# Designing a helical minibinder for a Methylobacterium mobilization protein

A lone phenylalanine stands among the leucines, valines and glutamines of a mostly helical site on the target, a mobilization protein from Methylobacterium. A 94-residue minibinder meets this site with its second and third helices.

Target sequence: MSPDDKINGLTTLSARHGEMIARLSEAQSDVAAKQVALQMAVRFVAGILRGIDSDHYRHQLGGFLAMLEDALTRDDPDSDLARRVLDTVKATLEPEEDEDA

Starting binder: MKLLTLEEVEEKIEKFLKLIEDSENKKEFEDKINILRAKVLVYKLFEKVVETYKDSDKAYEAAEIGKYLVGQMINLLVELLEIMIEKDKLERNN

Co-folded model of the target and the binder:
Amino acid sequence: MSPDDKINGLTTLSARHGEMIARLSEAQSDVAAKQVALQMAVRFVAGILRGIDSDHYRHQLGGFLAMLEDALTRDDPDSDLARRVLDTVKATLEPEEDEDA
Amino acid sequence: MKLLTLEEVEEKIEKFLKLIEDSENKKEFEDKINILRAKVLVYKLFEKVVETYKDSDKAYEAAEIGKYLVGQMINLLVELLEIMIEKDKLERNN
Repeated sequence: MSPDDKINGLTTLSARHGEMIARLSEAQSDVAAKQVALQMAVRFVAGILRGIDSDHYRHQLGGFLAMLEDALTRDDPDSDLARRVLDTVKATLEPEEDEDA
Repeated sequence: MKLLTLEEVEEKIEKFLKLIEDSENKKEFEDKINILRAKVLVYKLFEKVVETYKDSDKAYEAAEIGKYLVGQMINLLVELLEIMIEKDKLERNN
């Protein structure tokens, strides 16, 4: 293998790595924005479902949240990530009635 | 974009776990995979809610929309993980 072949191989790999970094940066920004919008939409839908039959919704959600907490903390009971995930799911699916602002 | 089925998402998770086994960033990837698993559980909740409310036109429609929205969130996170793992593999190989 010639020195030029080795240099061309490294240059191609570096260019592909740069493309992946740019692609990741774009994906992270795009996914973050879409996740926020979708989470707000899910929260809105959850509020509608709760308003239709709140007792049944609360019963189902309560069982789900207990199961989710168990699944998230099984391997690491003190996981900070697990707590943040659980809090986010609660905030999304148990929408409290907000003040009119 | 078409939503991945739950079978497809679980296959993706299994592949991700194999691909990250030797990664220096394994813990970070496992944390993101656990977030993905949490979203799958939320999707399953909406599937159960859809079944529960199938006799109420308004509740059924709302539950189906919720399920679809969570499905979109799952698709997005799977796509992000694919890019992240591909980048991680490239960095490990040089």

Every structure and every effect on binding described here is computed, not measured. Each variant is made from and compared with the current lead, the best design so far, which is initially the starting binder.

## 1. What does L76D do on helix 3?

Binder Leu76 rests against target Val31 and Lys34. With aspartate in its place, predicted affinity holds steady, and the substitution is not kept. Asp76 still meets Val31 but loses Lys34, suggesting that this leucine's packing contributes little.

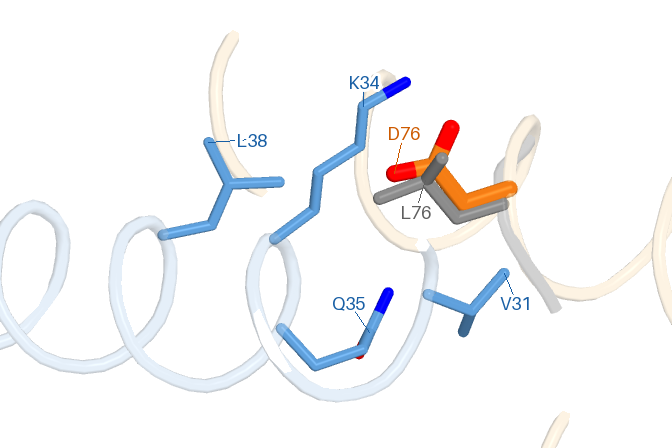
L76D beside target Val31, Lys34, Gln35 and Leu38, with the old side chain gray, the new one orange and target residues blue. Each close-up shows one of several predicted models, with close polar atoms joined by dashes; the text counts only contacts that most of the models share.

## 2. How does I83R fare?

Farther along helix 3, binder Ile83 lies against target Leu24. The arginine variant underperforms in silico and is set aside. It has no reliably modelled pose, but a long, charged side chain is probably a poor partner for leucine.

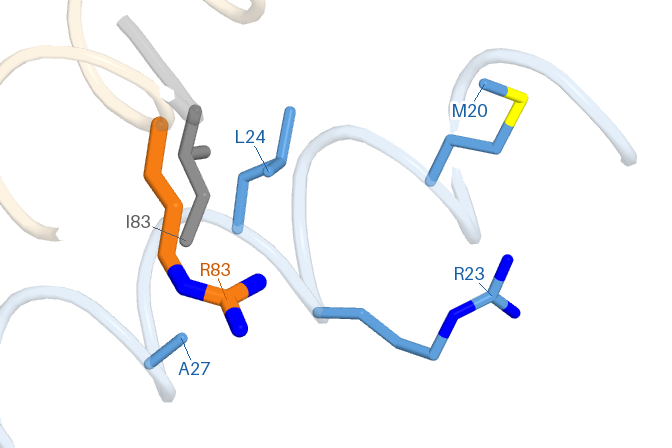
I83R with target Met20, Arg23, Leu24 and Ala27.

## 3. What follows from K48A?

Binder Lys48, on helix 2, forms a hydrogen bond with target Gln60. Alanine leaves predicted affinity about the same, so the current lead stands. Ala48 has no lasting contact, while binder Val42 picks up target Leu93 and binder Phe46 picks up target Leu49. Either the hydrogen bond is worth little or the added packing offsets its loss.

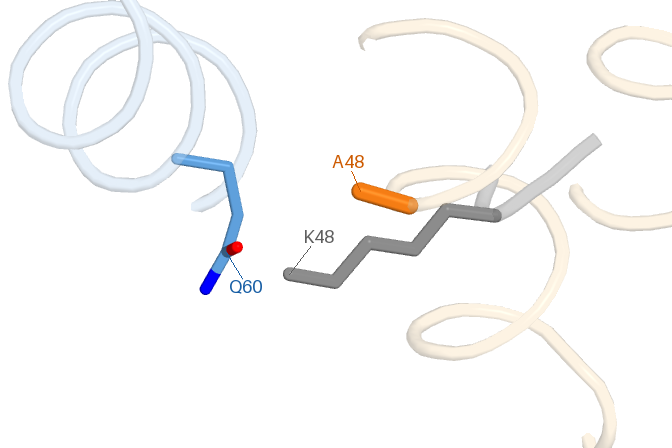
K48A with target Gln60.

## 4. How does the complex respond to A38K?

Binder Ala38, on helix 2, just grazes target Leu68 and Val85. Lysine is predicted to destabilize the complex, and alanine stays. The variant's placement is uncertain, though a likely cause is that lysine brings bulk and charge into a tight, nonpolar space.

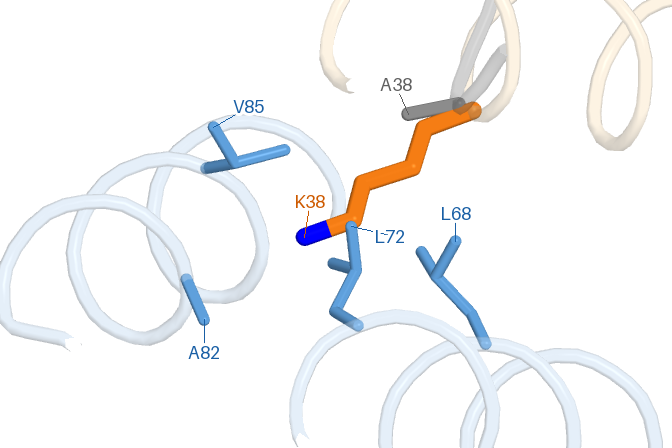
A38K laid onto the current lead's pose, with target Leu68, Leu72, Ala82 and Val85.

## 5. What does a ring bring in A59F?

On helix 3, binder Ala59 sits against target Ile52. Predicted affinity falls with phenylalanine, which is dropped. No dependable pose emerges. Both side chains are nonpolar, so size is the likelier problem: a methyl group may already fill the available room.

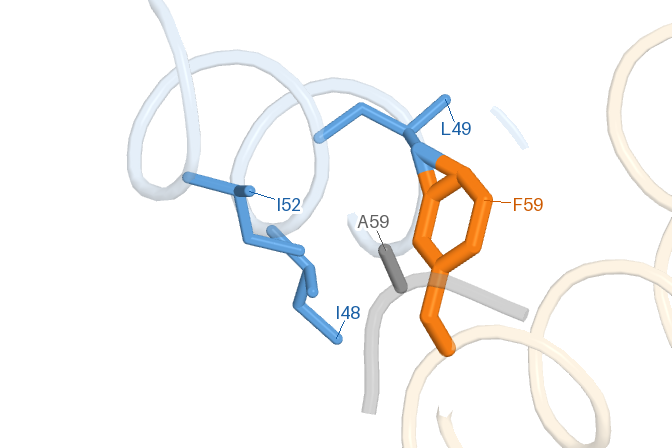
A59F with target Ile48, Leu49 and Ile52.

## 6. What happens when K39M removes a charge?

Binder Lys39, on helix 2, makes only glancing contact with target Gln35. Methionine underperforms in silico, so lysine remains. The variant cannot be placed with confidence, and so faint a contact does not explain the result, although methionine does give up lysine's ability to donate hydrogen bonds.

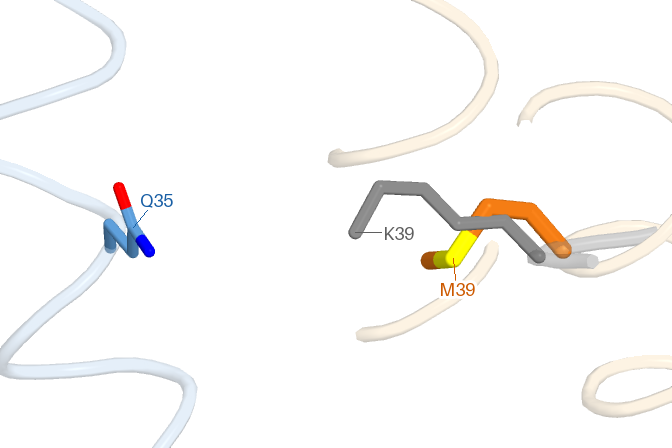
K39M with target Gln35.

## 7. What is the effect of F46K?

Binder Phe46, on helix 2, contacts target Val42 and Leu93. Predicted affinity falls sharply with lysine, and the variant is discarded. Its contacts cannot be assigned reliably. Presumably it loses the ring's packing and also pays to strip water from a charge between nonpolar residues.

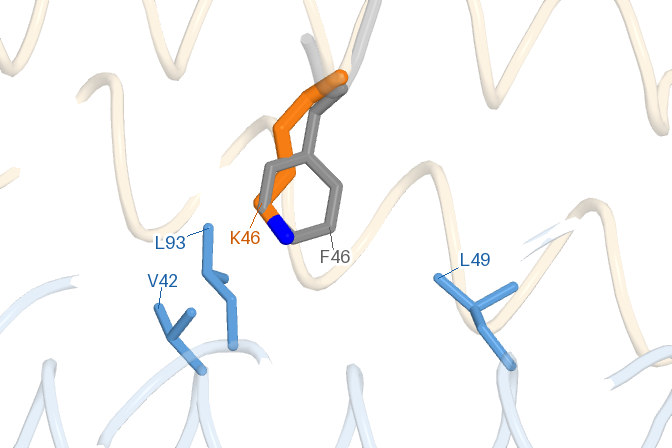
F46K laid onto the current lead's pose, with target Val42, Leu49 and Leu93.

## 8. How does L41R compare?

Binder Leu41, on helix 2, leans on target Leu68 and Phe64, the site's phenylalanine. Arginine is predicted to destabilize the complex, leaving the starting binder as the current lead. The modelled arrangement is unreliable, but these two target side chains offer nothing to satisfy a charged group, which may account for the loss.

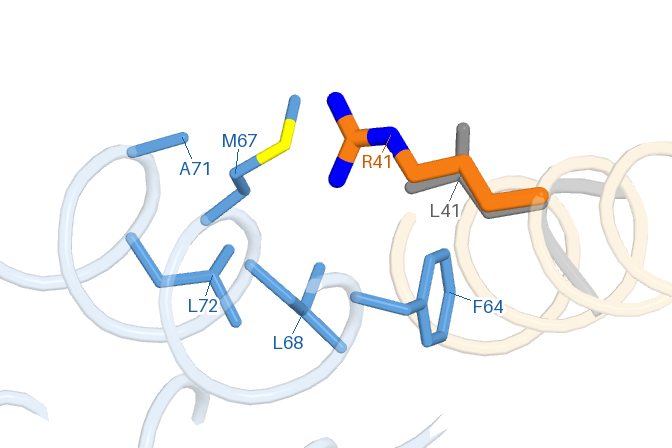
L41R with target Phe64, Met67, Leu68, Ala71 and Leu72.

## 9. What does N34F change on helix 2?

Binder Asn34 has no consistent contact with the target. Predicted affinity rises with phenylalanine, and this variant becomes the current lead.

The ring reaches target Leu72, Leu81, Ala82 and Val85, and covering that hydrophobic patch probably drives the gain. Elsewhere, binder Ala38 now meets target Leu72, and binder Lys87 hydrogen-bonds to target Gln28. Binder Phe46 and Gln72 lose their packing against target Val42 and Leu38, respectively.

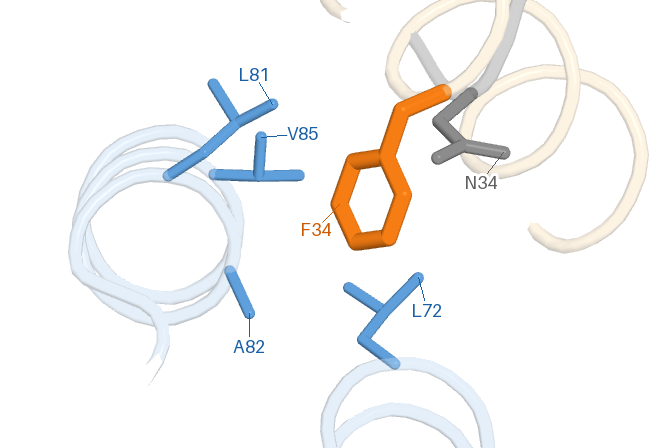
N34F with target Leu72, Leu81, Ala82 and Val85.

## 10. How does a branched side chain fare in F34I?

Binder Phe34 covers target Leu72, Leu81, Ala82 and Val85. Isoleucine underperforms it in silico, so the ring stays. Ile34 reaches only Leu81, and binder Ala38 loses target Leu72, although binder Leu41 gains contact with target Phe64. Nonpolar character alone seems insufficient without the breadth to span the patch.

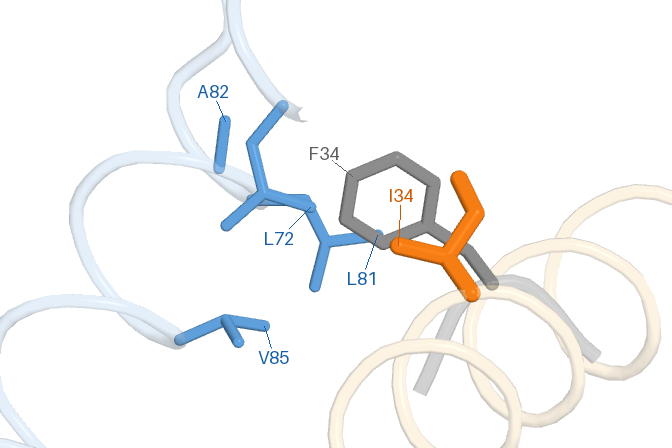
F34I with target Leu72, Leu81, Ala82 and Val85.

## 11. What comes of the shorter acid in E86D?

In the current lead, binder Glu86 touches target Leu24 from late in helix 3. The variant performs about equally in silico and is not adopted. Asp86 keeps the charge but has no persistent target contact, so the touch on Leu24 appears dispensable.

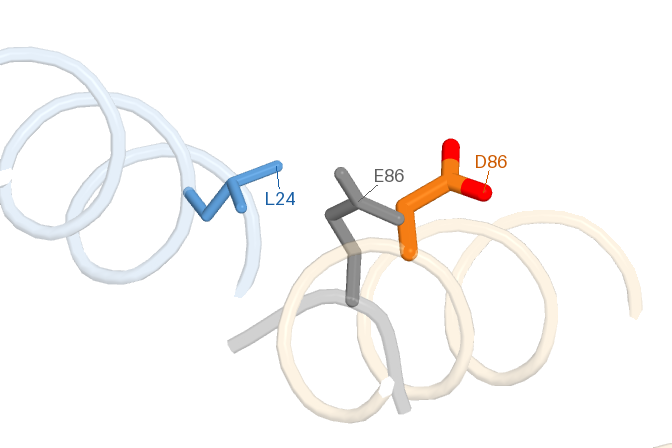
E86D with target Leu24.

## 12. What does L77Q do?

Binder Leu77, on helix 3, only brushes target Gln35. Glutamine is predicted to stabilize the complex greatly, and N34F/L77Q becomes the current lead.

Gln77 forms a hydrogen bond with target Gln35, while binder Leu80 loses its packing against target Val31. A polar side chain plausibly suits the neighboring amide better than leucine, which offers it neither a polar partner nor much packing.

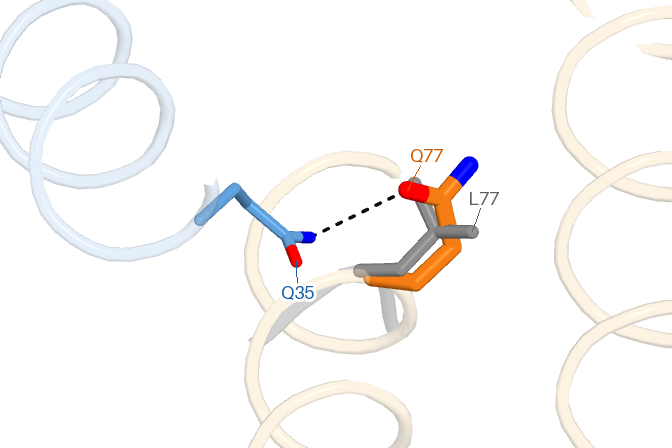
L77Q with target Gln35.

## 13. How does L45V affect the complex?

Binder Leu45, on helix 2, presses against target Phe64. With valine, predicted affinity falls steeply, and the substitution is rejected. Val45 still touches Phe64, so the contacts alone do not explain the drop. The shorter side chain may fill the space less well, and its branching near the backbone is less favorable in a helix.

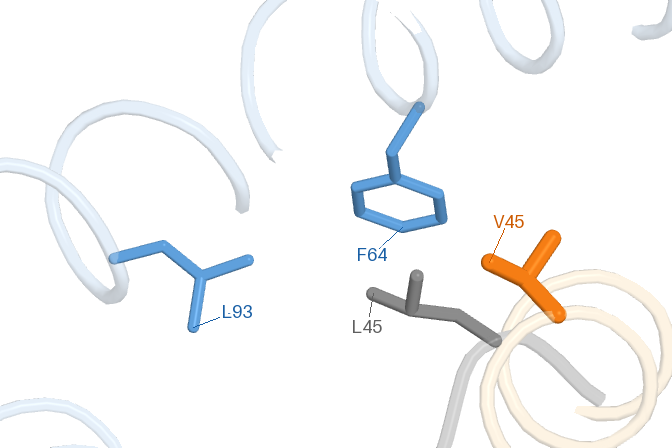
L45V with target Phe64 and Leu93.

## 14. What results from M73F?

Binder Met73, on helix 3, lies across target Leu38 and Gln39. The phenylalanine variant underperforms in silico, so methionine is retained. The ring keeps those partners and adds target Gln35, which leaves the loss unexplained by contacts. Perhaps a flexible chain follows this surface better than a rigid ring.

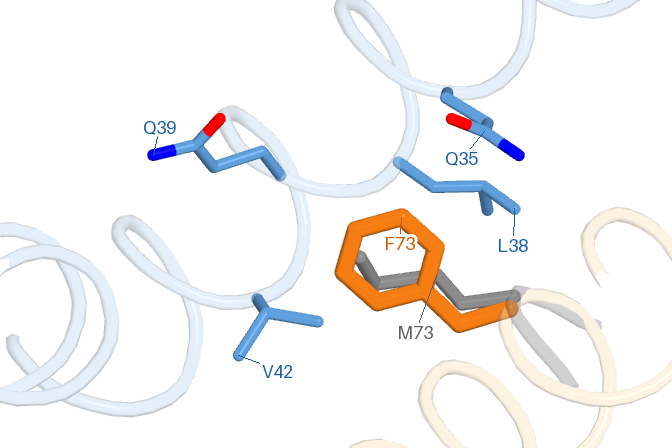
M73F with target Gln35, Leu38, Gln39 and Val42.

## 15. How does L45F affect the complex?

Binder Leu45 again starts with target Phe64 as its partner. Phenylalanine outperforms it in silico, making N34F/L45F/L77Q the current lead.

Phe45 keeps Phe64 and extends to target Tyr57, Gln60, Leu61 and Leu93. Binder Val49 also gains packing against target Leu49, and binder Thr52 a hydrogen bond to target Gln60. The progression from valine through leucine to phenylalanine suggests a roomy pocket that rewards being filled.

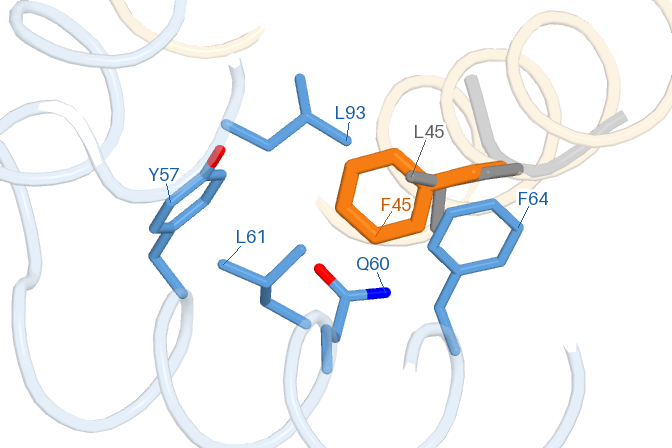
L45F with target Tyr57, Gln60, Leu61, Phe64 and Leu93.

## 16. What happens when Q77K adds a charge?

Binder Gln77 hydrogen-bonds to target Gln35. Predicted affinity is essentially unchanged with lysine, and glutamine stays.

Lys77 rests against Gln35 without that bond, and binder Thr52 loses its bond to target Gln60. Binder Leu41 and Phe46 gain packing against target Phe64 and Leu49, respectively, and binder Tyr53 hydrogen-bonds to the backbone of that leucine. These gains may compensate, or polarity at position 77 may matter more than a particular bond.

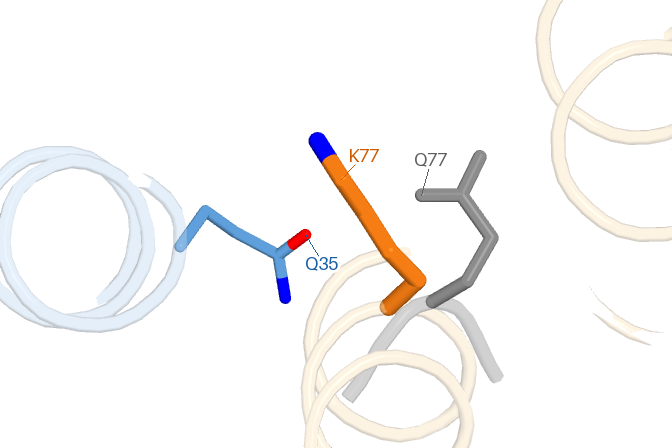
Q77K with target Gln35.

## 17. How does the smaller side chain of Q77S fare?

Serine now replaces binder Gln77, the hydrogen-bond partner of target Gln35. The two are about level in silico, so the current lead is unchanged. Ser77 also bonds to Gln35, while binder Thr52 loses its bond to target Gln60 and binder Leu76 loses target Leu38. Length seems to matter little here, provided the residue is polar.

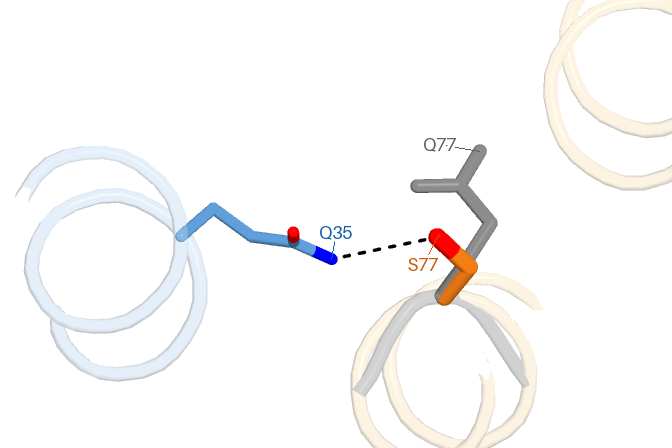
Q77S with target Gln35.

## 18. What does N93V do at the tip of helix 3?

Binder Asn93 does not steadily engage the target. Valine is predicted neither to stabilize nor to destabilize the complex appreciably, and is not carried forward. It does reach target His17, but a small contact so near the chain's end probably adds little.

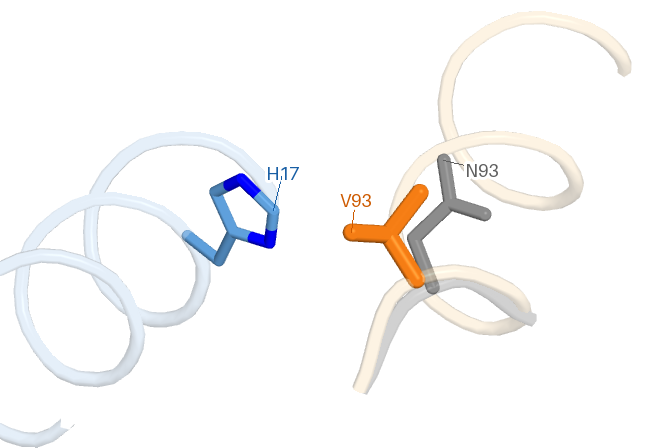
N93V with target His17.

## 19. What follows when L80G removes a side chain?

Binder Leu80, on helix 3, lies against target Gln28. Predicted affinity hardly moves with glycine, and leucine stays. Gly80 merely skims target Val31, while binder Gln72 regains target Leu38 and binder Leu90 makes a backbone hydrogen bond to target His17. The leucine may contribute little, or these shifts may cover its loss.

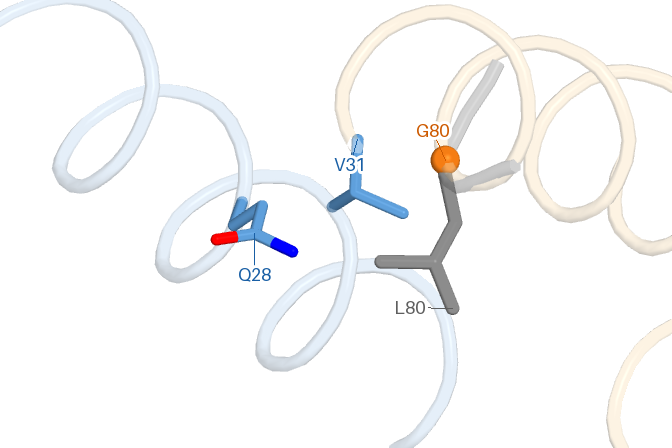
L80G with target Gln28 and Val31.

## What does this target want from a binder?

The best design overall is N34F/L45F/L77Q. It far outperforms the starting binder in silico, and its interface is modelled with confidence.

Final binder: MKLLTLEEVEEKIEKFLKLIEDSENKKEFEDKIFILRAKVLVYKFFEKVVETYKDSDKAYEAAEIGKYLVGQMINLQVELLEIMIEKDKLERNN

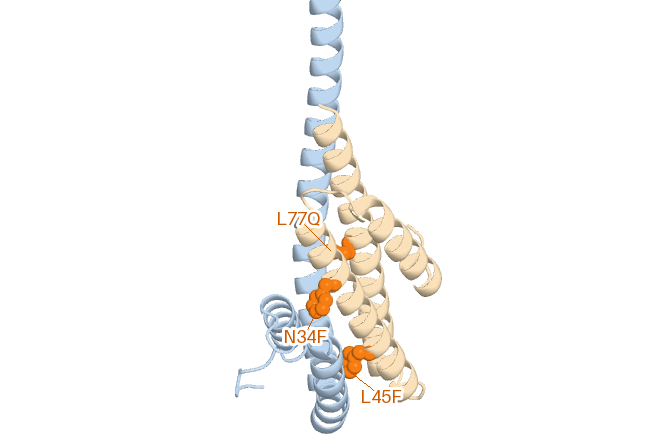
The final complex, with the target pale blue, the binder pale orange and the side chains of N34F/L45F/L77Q as orange spheres.

The predictions favor large nonpolar side chains along binder helix 2. Binder Phe34 covers the patch around target Leu72 and Val85, and binder Phe45 fills the space beside target Phe64. Smaller nonpolar residues do less well at both positions. Binder Leu41 and Phe46 extend this face to target Leu68, Val42 and Leu93.

On binder helix 3, they favor a polar residue at position 77, opposite target Gln35, with glutamine, lysine and serine about equal. They also prefer small alanine at 59 and flexible methionine at 73 to phenylalanine, so added bulk is no general remedy.

The computed results argue against positive charges at binder positions 38, 41, 46 and 83, which face nonpolar target residues. They also discourage methionine in place of binder Lys39, which hydrogen-bonds to target Gln35 in the final model. Binder positions 48, 76, 80, 86 and 93 each tolerate the one substitution tried, a reminder that a modelled contact need not add to predicted affinity.